A tyrosine on one of the target's helices sits where two loops of the binder meet, in a site rich in acidic side chains. The target is a colicin D immunity protein domain-containing protein from Aneurinibacillus, possibly just one domain of it, and the binder is a nanobody. Every structure and binding verdict here is predicted from a modelled interface, not measured.

Target sequence: MNEEMKKLIQKYLNNEIDIESFSYDFPSLVYDWKHDDVPEEIVDAVGDISEACCNYEPNDDIRAEDEMYLNEKQVRKITEEKYNLILNLGKK

Starting nanobody: QVQLQESGGGLVQAGGSLRLSCAASGSISFIKRMTWYRQAPGKQREWVATMYGPGRTRYASSVEGRFTLSRDNAKNTVYLQMNSLKPEDTAVYYCNLRYRGEEYWGQGTQVTVSS

Backbone model:
């Protein structure tokens, strides 16, 4: 993933930006991202964070309509797990 | 690659309603983020609405309160419910998706609102 994506994830995980800002901005970066040279495992992990952002729903009634929809804790957990995976894949 | 297919356009009287659909297929299995644009003859294409999440949406001021986005995850489809239609809403409506740095457009669906 590029530096802009990495910086945005770090700001979110460090509580410098909130879930509303992160879940709005991060998918835009991913959807504009050209990743032809990037290992598939990294592409998949970045995509999982983006999909979690797109499934974030703070309204409990709307969120209950589909098991796919996520609260803030679930988005944060996915982001942390996938970001750590990306960092570990990059150490090779 | 990704293919987008709009449907649901037609002729309707002012004050009426239509529901547009944008279905995605191809190398993407699910649309999570999608934008509607419209273009009337002789005018520039204008932004109508964007879906960012299940209930997280934004609308152009000209349509807010009258148009509502929704999605069906199982069908890879996003809907635009258009109520209280006005002659000024007459246009070809396009759905748009950006994916892997590429931009995809549907073919468009004609909406005509008679006075």
């Amino acid at each position: 993933m590029n530096e802009e994506m990495k910086k945005l994830i770090q700001k979110y995980l460090n509580n410098e930006i909130d879930i509303e800002s992160f879940s709005y901005d991060f998918p835009s970066l991913v959807y504009d991202w050209k990743h032809d040279d990037v290992p598939e495992e990294i592409v998949d992990a970045v995509g999982d964070i983006s999909e979690a952002c797109c499934n974030y729903e703070p309204n409990d009634d709307i969120r209950a309509e589909d098991e796919m929809y996520l609260n803030e804790k679930q988005v944060r957990k996915i982001t942390e797990e996938k970001y750590n995976l990306i960092l570990n894949l990059g150490k090779k | 690659q990704v293919q987008l297919q709009e449907s649901g356009g037609g002729l309707v009287q002012a004050g009426g309603s239509l529901r547009l659909s944008c279905a995605a297929s191809g190398s993407i299995s699910f649309i999570k983020r999608m934008t509607w644009y419209r273009q009337a003859p002789g005018k520039q294409r204008e932004w109508v609405a964007t879906m960012y999440g299940p209930g997280r949406t934004r609308y152009a001021s000209s349509v807010e309160g009258r148009f509502t986005l929704s999605r069906d995850n199982a069908k890879n489809t996003v809907y635009l419910q258009m109520n209280s239609l006005k002659p000024e809403d007459t246009a070809v409506y396009y759905c748009n998706l950006r994916y892997r740095g590429e931009e995809y457009w549907g073919q468009g669906t004609q909406v005509t609102v008679s006075s």

Numbering runs sequentially along each chain, not by an antibody scheme, and residues are the binder's unless marked as the target's. Each trial mutates the parent sequence, meaning the best design so far, and is compared with it.

## Trial 1

Q: What does Y52V+P54Y+Y99W do to the starting design?

A: The modelled interaction gets much weaker. In the parent, CDR2's Tyr52 rests against target Tyr24, and Pro54 against target Asn55, Glu57 and Tyr69, while CDR3's Tyr99 only grazes target Tyr31. The variant cannot be placed reliably. Less reach at 52 or crowding at 54 might be responsible.

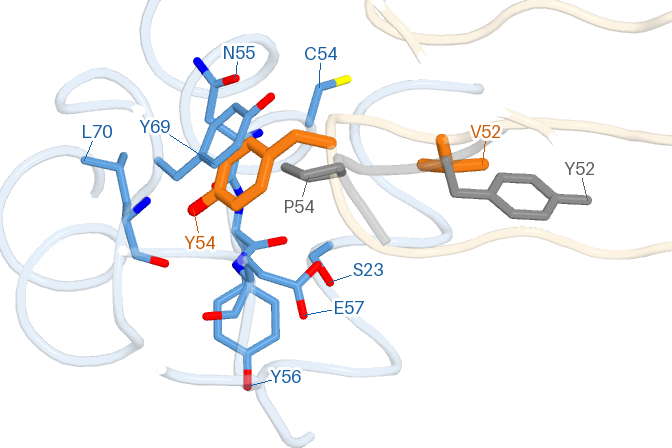
P54Y and Y52V near target Asn55, Glu57 and Tyr69, overlaid on the parent's pose, with old side chains gray, new ones orange and target residues blue. These views use one predicted model apiece and draw its polar contacts as dashes; only those that persist from model to model count as bonds in the text.

## Trial 2

Q: How does Y52K+L97A fare?

A: It comes out far behind in the prediction, with no dependable binding mode. Leu97 in CDR3 has no stable target contact to lose, though it may support the loop. Lysine at 52 lacks the flat ring that meets target Tyr24.

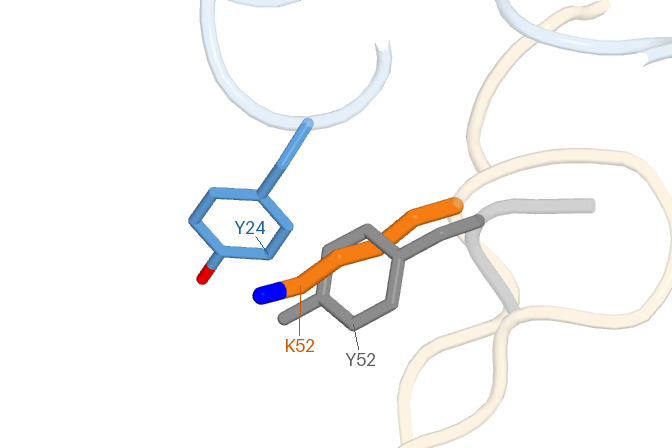
Y52K beside target Tyr24, overlaid on the parent's pose.

## Trial 3

Q: What is the effect of R33T+G101N?

A: The predicted effect is strongly negative. Arg33 in CDR1 hydrogen-bonds to the backbone of target Tyr24 and lies against target Pro27 and Tyr31, while Gly101 in CDR3 makes a backbone-to-backbone hydrogen bond with target Tyr31. The variant's placement is uncertain, but threonine is probably too short to replace arginine.

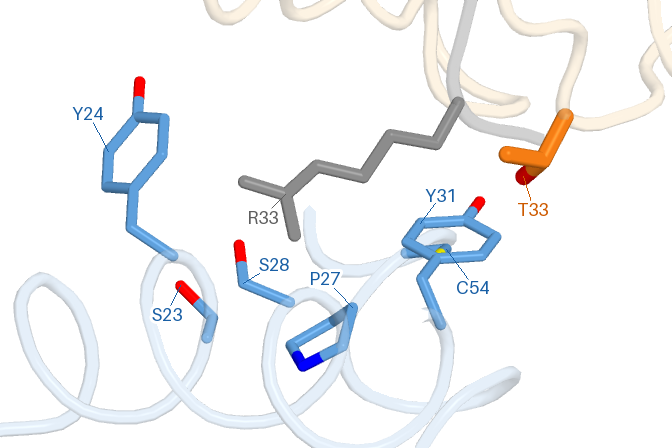
R33T near target Tyr24, Pro27 and Tyr31.

## Trial 4

Q: Where does Y52L+E102D rank?

A: The calculation heavily disfavors it and finds no trustworthy pose. Glu102 in CDR3 has no lasting contact, so suspicion falls on Tyr52. Leucine is hydrophobic, but it lacks the ring and hydroxyl that may suit the area around target Tyr24.

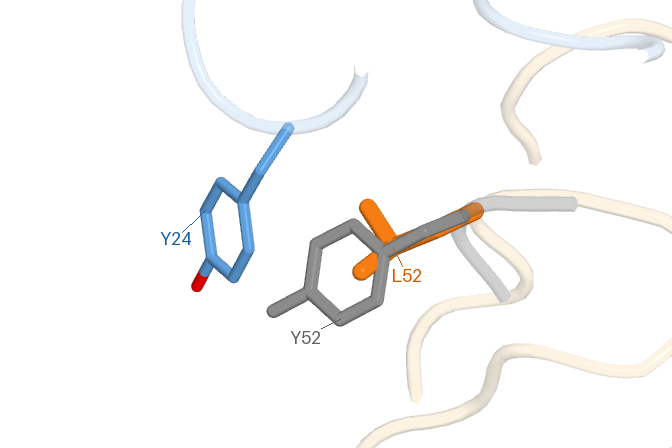
Y52L beside target Tyr24.

## Trial 5

Q: What follows from K32H+R58Y+R100N?

A: The combination is predicted to destabilize the complex greatly. In the parent, CDR1's Lys32 forms a salt bridge with target Glu51 and touches target Cys54, CDR2's Arg58 hydrogen-bonds to target Tyr24, and CDR3's Arg100 touches target His35. Removing so much positive charge may hurt at an acidic site, but no reliable pose is available to show it.

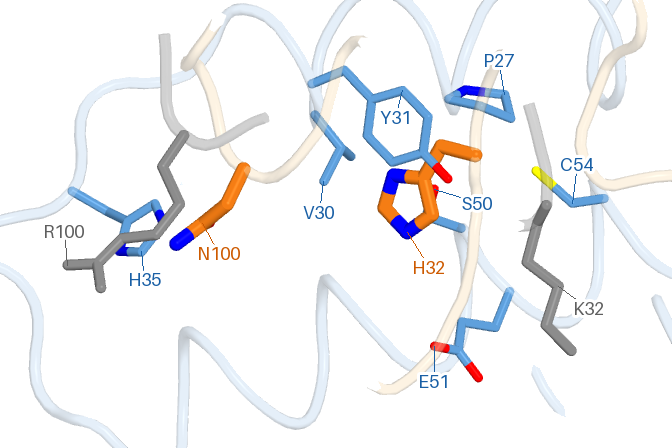
K32H and R100N near target His35, Glu51 and Cys54, overlaid on the parent's pose.

## Trial 6

Q: How does R58D+Y99L compare with the parent?

A: It falls far behind in the prediction. Arg58 lies against target Tyr24 and hydrogen-bonds to it, whereas Tyr99 hardly reaches the target. Aspartate brings negative charge toward an acidic surface, a plausible penalty, although the variant's pose is too uncertain to confirm this.

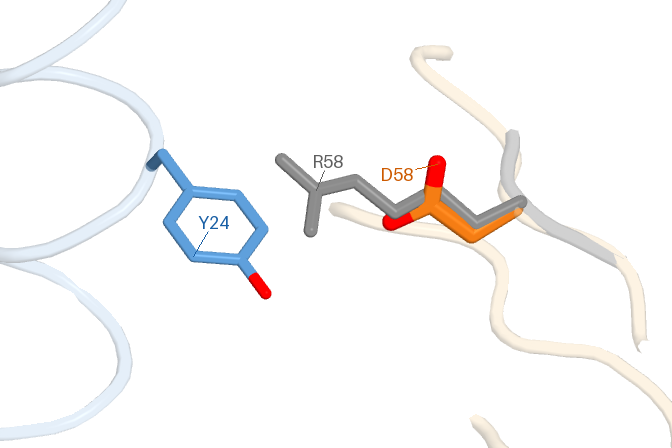
R58D beside target Tyr24, overlaid on the parent's pose.

## Trial 7

Q: What happens with R33Q+G53R?

A: The modelled interaction weakens sharply, and no convincing pose emerges. Glutamine lacks the charge and reach of Arg33, which bonds to the backbone of target Tyr24. Gly53 in CDR2 just brushes target Cys54, and there may be little room for a side chain.

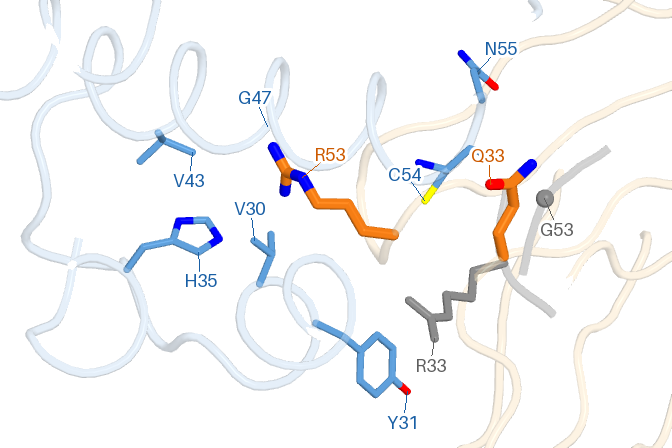
R33Q and G53R with target Tyr31, Cys54 and Asn55.

## Trial 8

Q: What does the calculation make of Y52Q+R100E?

A: The pair is strongly disfavored. Glutamine removes the ring beside target Tyr24, and glutamate reverses the charge of the residue touching target His35. Either could matter, and the variant has no settled placement to inspect.

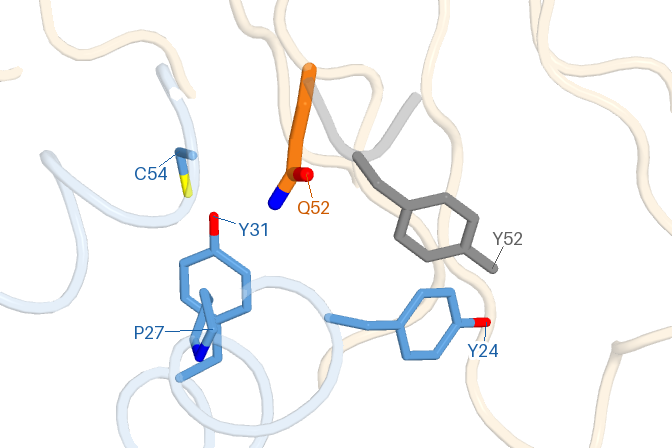
Y52Q with target Tyr24, Pro27, Tyr31 and Cys54.

## Trial 9

Q: How does K32N+G101I fare?

A: The modelled interaction gets stronger, and this becomes the parent sequence. Asn32 keeps the contact with target Cys54 but gives up the salt bridge to target Glu51. Ile101 trades glycine's backbone bond for contacts with target Val30, His35 and Val43. Elsewhere, Tyr52 gains a hydrogen bond to target Glu20, and Arg100 now meets target Glu51. Covering a largely nonpolar patch plausibly helps, though neither mutation is tested alone.

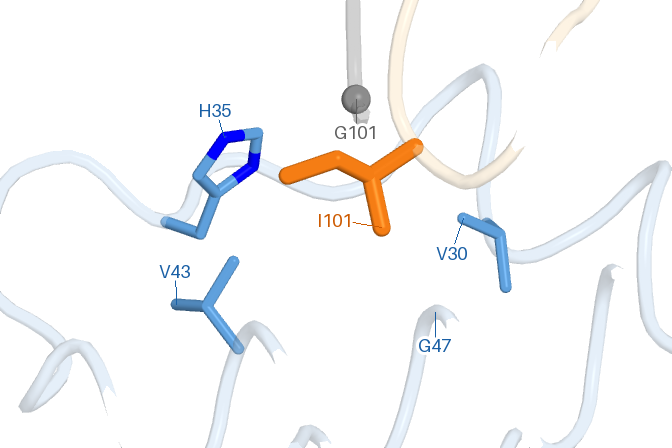
G101I among target Val30, His35, Val43 and Gly47, with the old binder laid onto the new pose.

## Trial 10

Q: What is the effect of R56Y+R98F?

A: The predicted effect is negative. Arg56 in CDR2 makes a salt bridge with target Glu20 and hydrogen bonds to target Ser23 and the backbone of target Cys53 and Tyr56. Tyrosine merely leans on target Glu20. In CDR3, Phe98 extends arginine's contact with target Tyr31 to target Pro27 and Val30. The pose shifts, bringing Tyr99 to target Glu51 but breaking Tyr52's hydrogen bond. The lost polar network probably outweighs the gains.

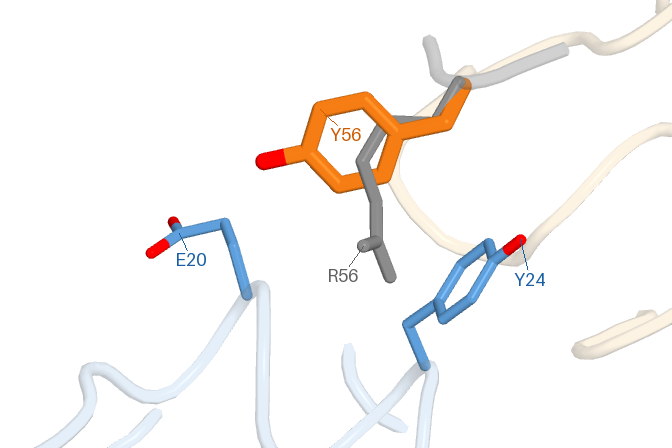
R56Y near target Glu20 and Tyr24, with the old binder laid onto the new pose.

## Trial 11

Q: Where does F30T+R58I+R98Y rank?

A: It comes out ahead in the prediction and is carried forward as the parent. In CDR1, Thr30 keeps phenylalanine's contact with target Met68 but not with target Asn55. Ile58 only skims target Tyr24, and Tyr98 takes over arginine's place against target Tyr31. Framework Asn73 gains a hydrogen bond to target Asp66, while Arg33 leaves target Pro27. These contacts do not clearly explain the gain.

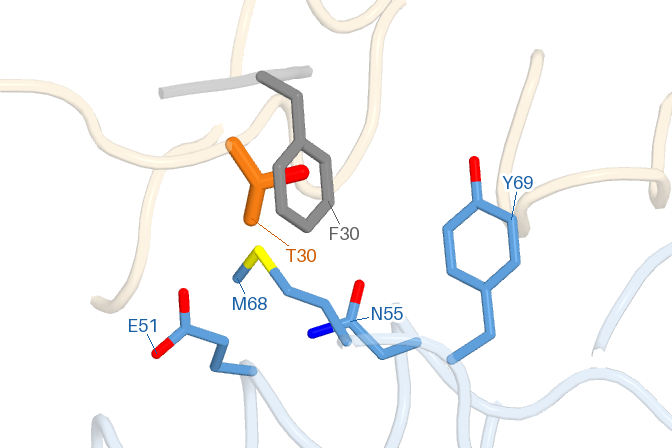
F30T near target Asn55, Met68 and Tyr69.

## Trial 12

Q: What follows from Y52H+Y99G?

A: The modelled interaction becomes far weaker. His52 still touches target Tyr24, and Gly99 loses only a faint contact with target Glu51. Nearby, Gly53 gains a backbone bond with target Cys54, but Gly55 loses its bond to target Glu57, Arg56 slips off target Tyr56, and Asn73 releases target Asp66. Tyrosine at 52 may help seat CDR2, though glycine could also loosen CDR3.

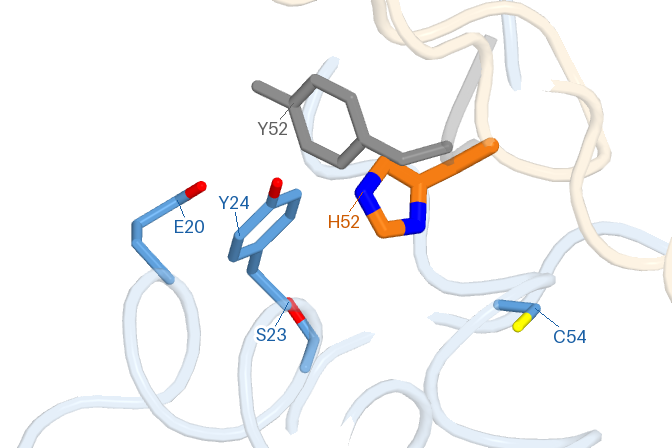
Y52H near target Glu20, Ser23, Tyr24 and Cys54.

## Trial 13

Q: How does Y98I+E103D compare with the parent?

A: The pair is predicted to stabilize the complex and gives the new parent sequence. Ile98 touches target Pro27 as well as Tyr31. In CDR3, Asp103 also meets target Tyr31, where glutamate had no regular contact. Ser29 and Asn32 gain hydrogen bonds to target Glu51 and Asn55, respectively. Arg33 moves from target Tyr31 to Cys54, and Asn73 and Ile101 lose touch with target Asp66 and Val30. A compact nonpolar side chain may fit well between the proline and tyrosine rings, but the credit belongs to the pair.

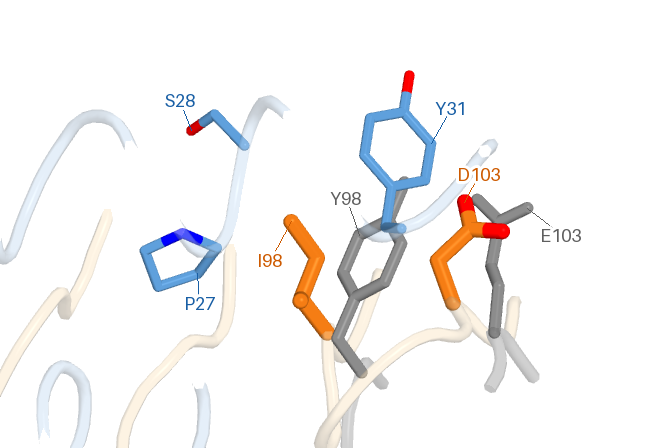
Y98I and E103D beside target Pro27, Ser28 and Tyr31.

## Trial 14

Q: What happens with T30V+N32P+I98L?

A: The prediction is essentially unchanged, so the parent stays. Thr30 and Asn32 both hydrogen-bond to target Asn55, which their replacements do not, and Ser29 loses its bond to target Glu51. However, Val30 adds target Asp66 and Tyr69 to the Met68 contact, and Asn96 gains a hydrogen bond to target Tyr31. Leu98 keeps isoleucine's partners. Gains and losses appear to cancel.

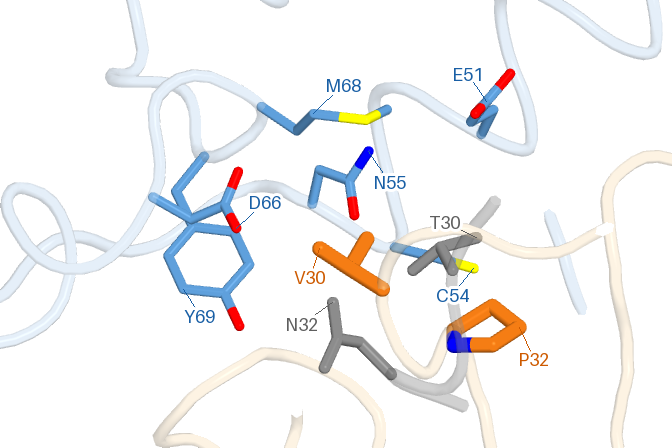
T30V and N32P near target Cys54, Asn55, Asp66, Met68 and Tyr69.

## Trial 15

Q: What does the calculation make of R33W+R100P?

A: It is disfavored by a wide margin. Arg33 hydrogen-bonds to target Ser28 and the Tyr24 backbone, whereas tryptophan only rests against target Tyr24, Pro27 and Cys54. Arg100 by now forms salt bridges with target Asp48 and Glu51 and hydrogen bonds with target Asp44 and Ser50, while proline scarcely reaches that helix. Nonpolar bulk seems a poor substitute for these polar links.

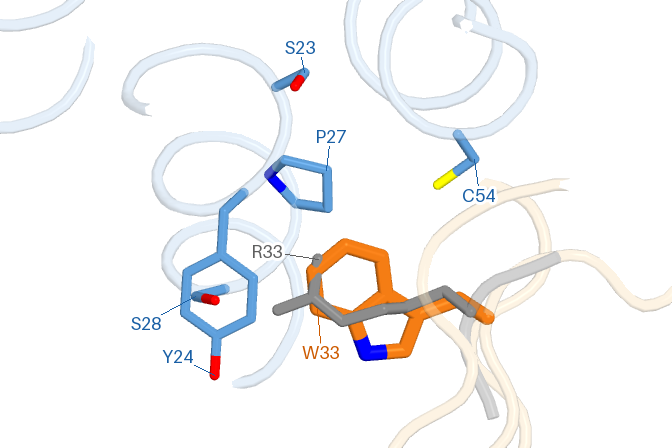
R33W among target Tyr24, Pro27, Ser28 and Cys54.

## Trial 16

Q: What is the effect of G53A+I98R?

A: The predicted effect is large and negative. Arg98 makes a backbone hydrogen bond to target Tyr31 but loses isoleucine's contact with target Pro27. Ala53, like glycine, only brushes the target, yet Pro54 comes away from target Asn55 and Glu57, and Arg56 loses its bond to the backbone of target Cys53. Even a methyl group may displace CDR2, although the return to arginine could contribute.

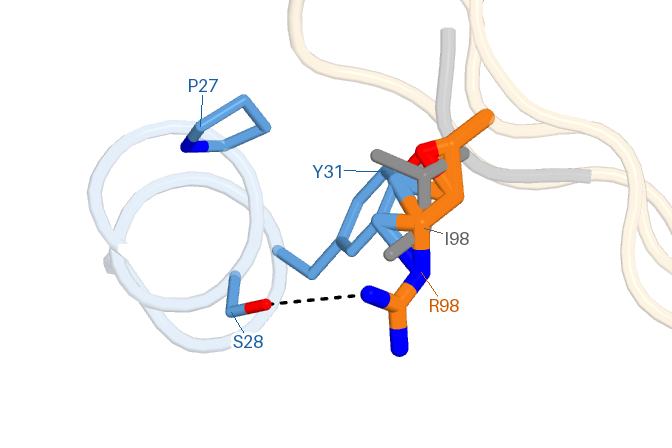
I98R beside target Pro27, Ser28 and Tyr31.

## What the predictions favor

The best design is the one from trial 13, carrying F30T+K32N+R58I+R98I+G101I+E103D. It comes out far ahead of the start in the prediction, with a confidently modelled interface.

Final nanobody: QVQLQESGGGLVQAGGSLRLSCAASGSISTINRMTWYRQAPGKQREWVATMYGPGRTIYASSVEGRFTLSRDNAKNTVYLQMNSLKPEDTAVYYCNLIYRIEDYWGQGTQVTVSS

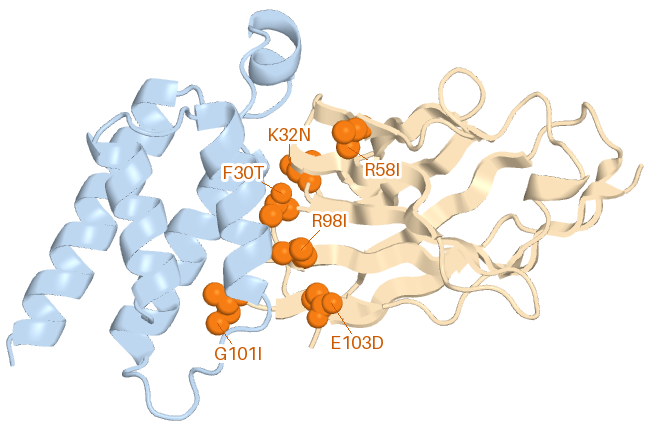
The whole final complex, with the target pale blue, the binder pale orange and side chains that differ from the start as orange spheres.

Because mutations always come in groups, preferences at single positions are inferences. The predictions favor arginine at 33, 56 and 100, where a long, charged hydrogen-bond donor can reach the target's acidic side chains or backbone oxygens. They also favor Tyr52, with its ring against target Tyr24 and a hydrogen bond to target Glu20, followed by Gly53, Pro54 and Gly55 to fit CDR2 against the target loop at Glu57.

In CDR3, the calculation prefers isoleucine or perhaps leucine at 98, against target Pro27 and Tyr31, and isoleucine at 101, against target His35 and Val46. Asp103 adds contact with target Tyr31. Positions 30 and 32 seem more tolerant, accepting small polar residues that bond to target Asn55, or valine and proline. Position 58 can do without arginine.

The changes to avoid, by these predictions, are replacing Tyr52, adding a side chain at 53, and giving up Arg33, Arg56 or Arg100.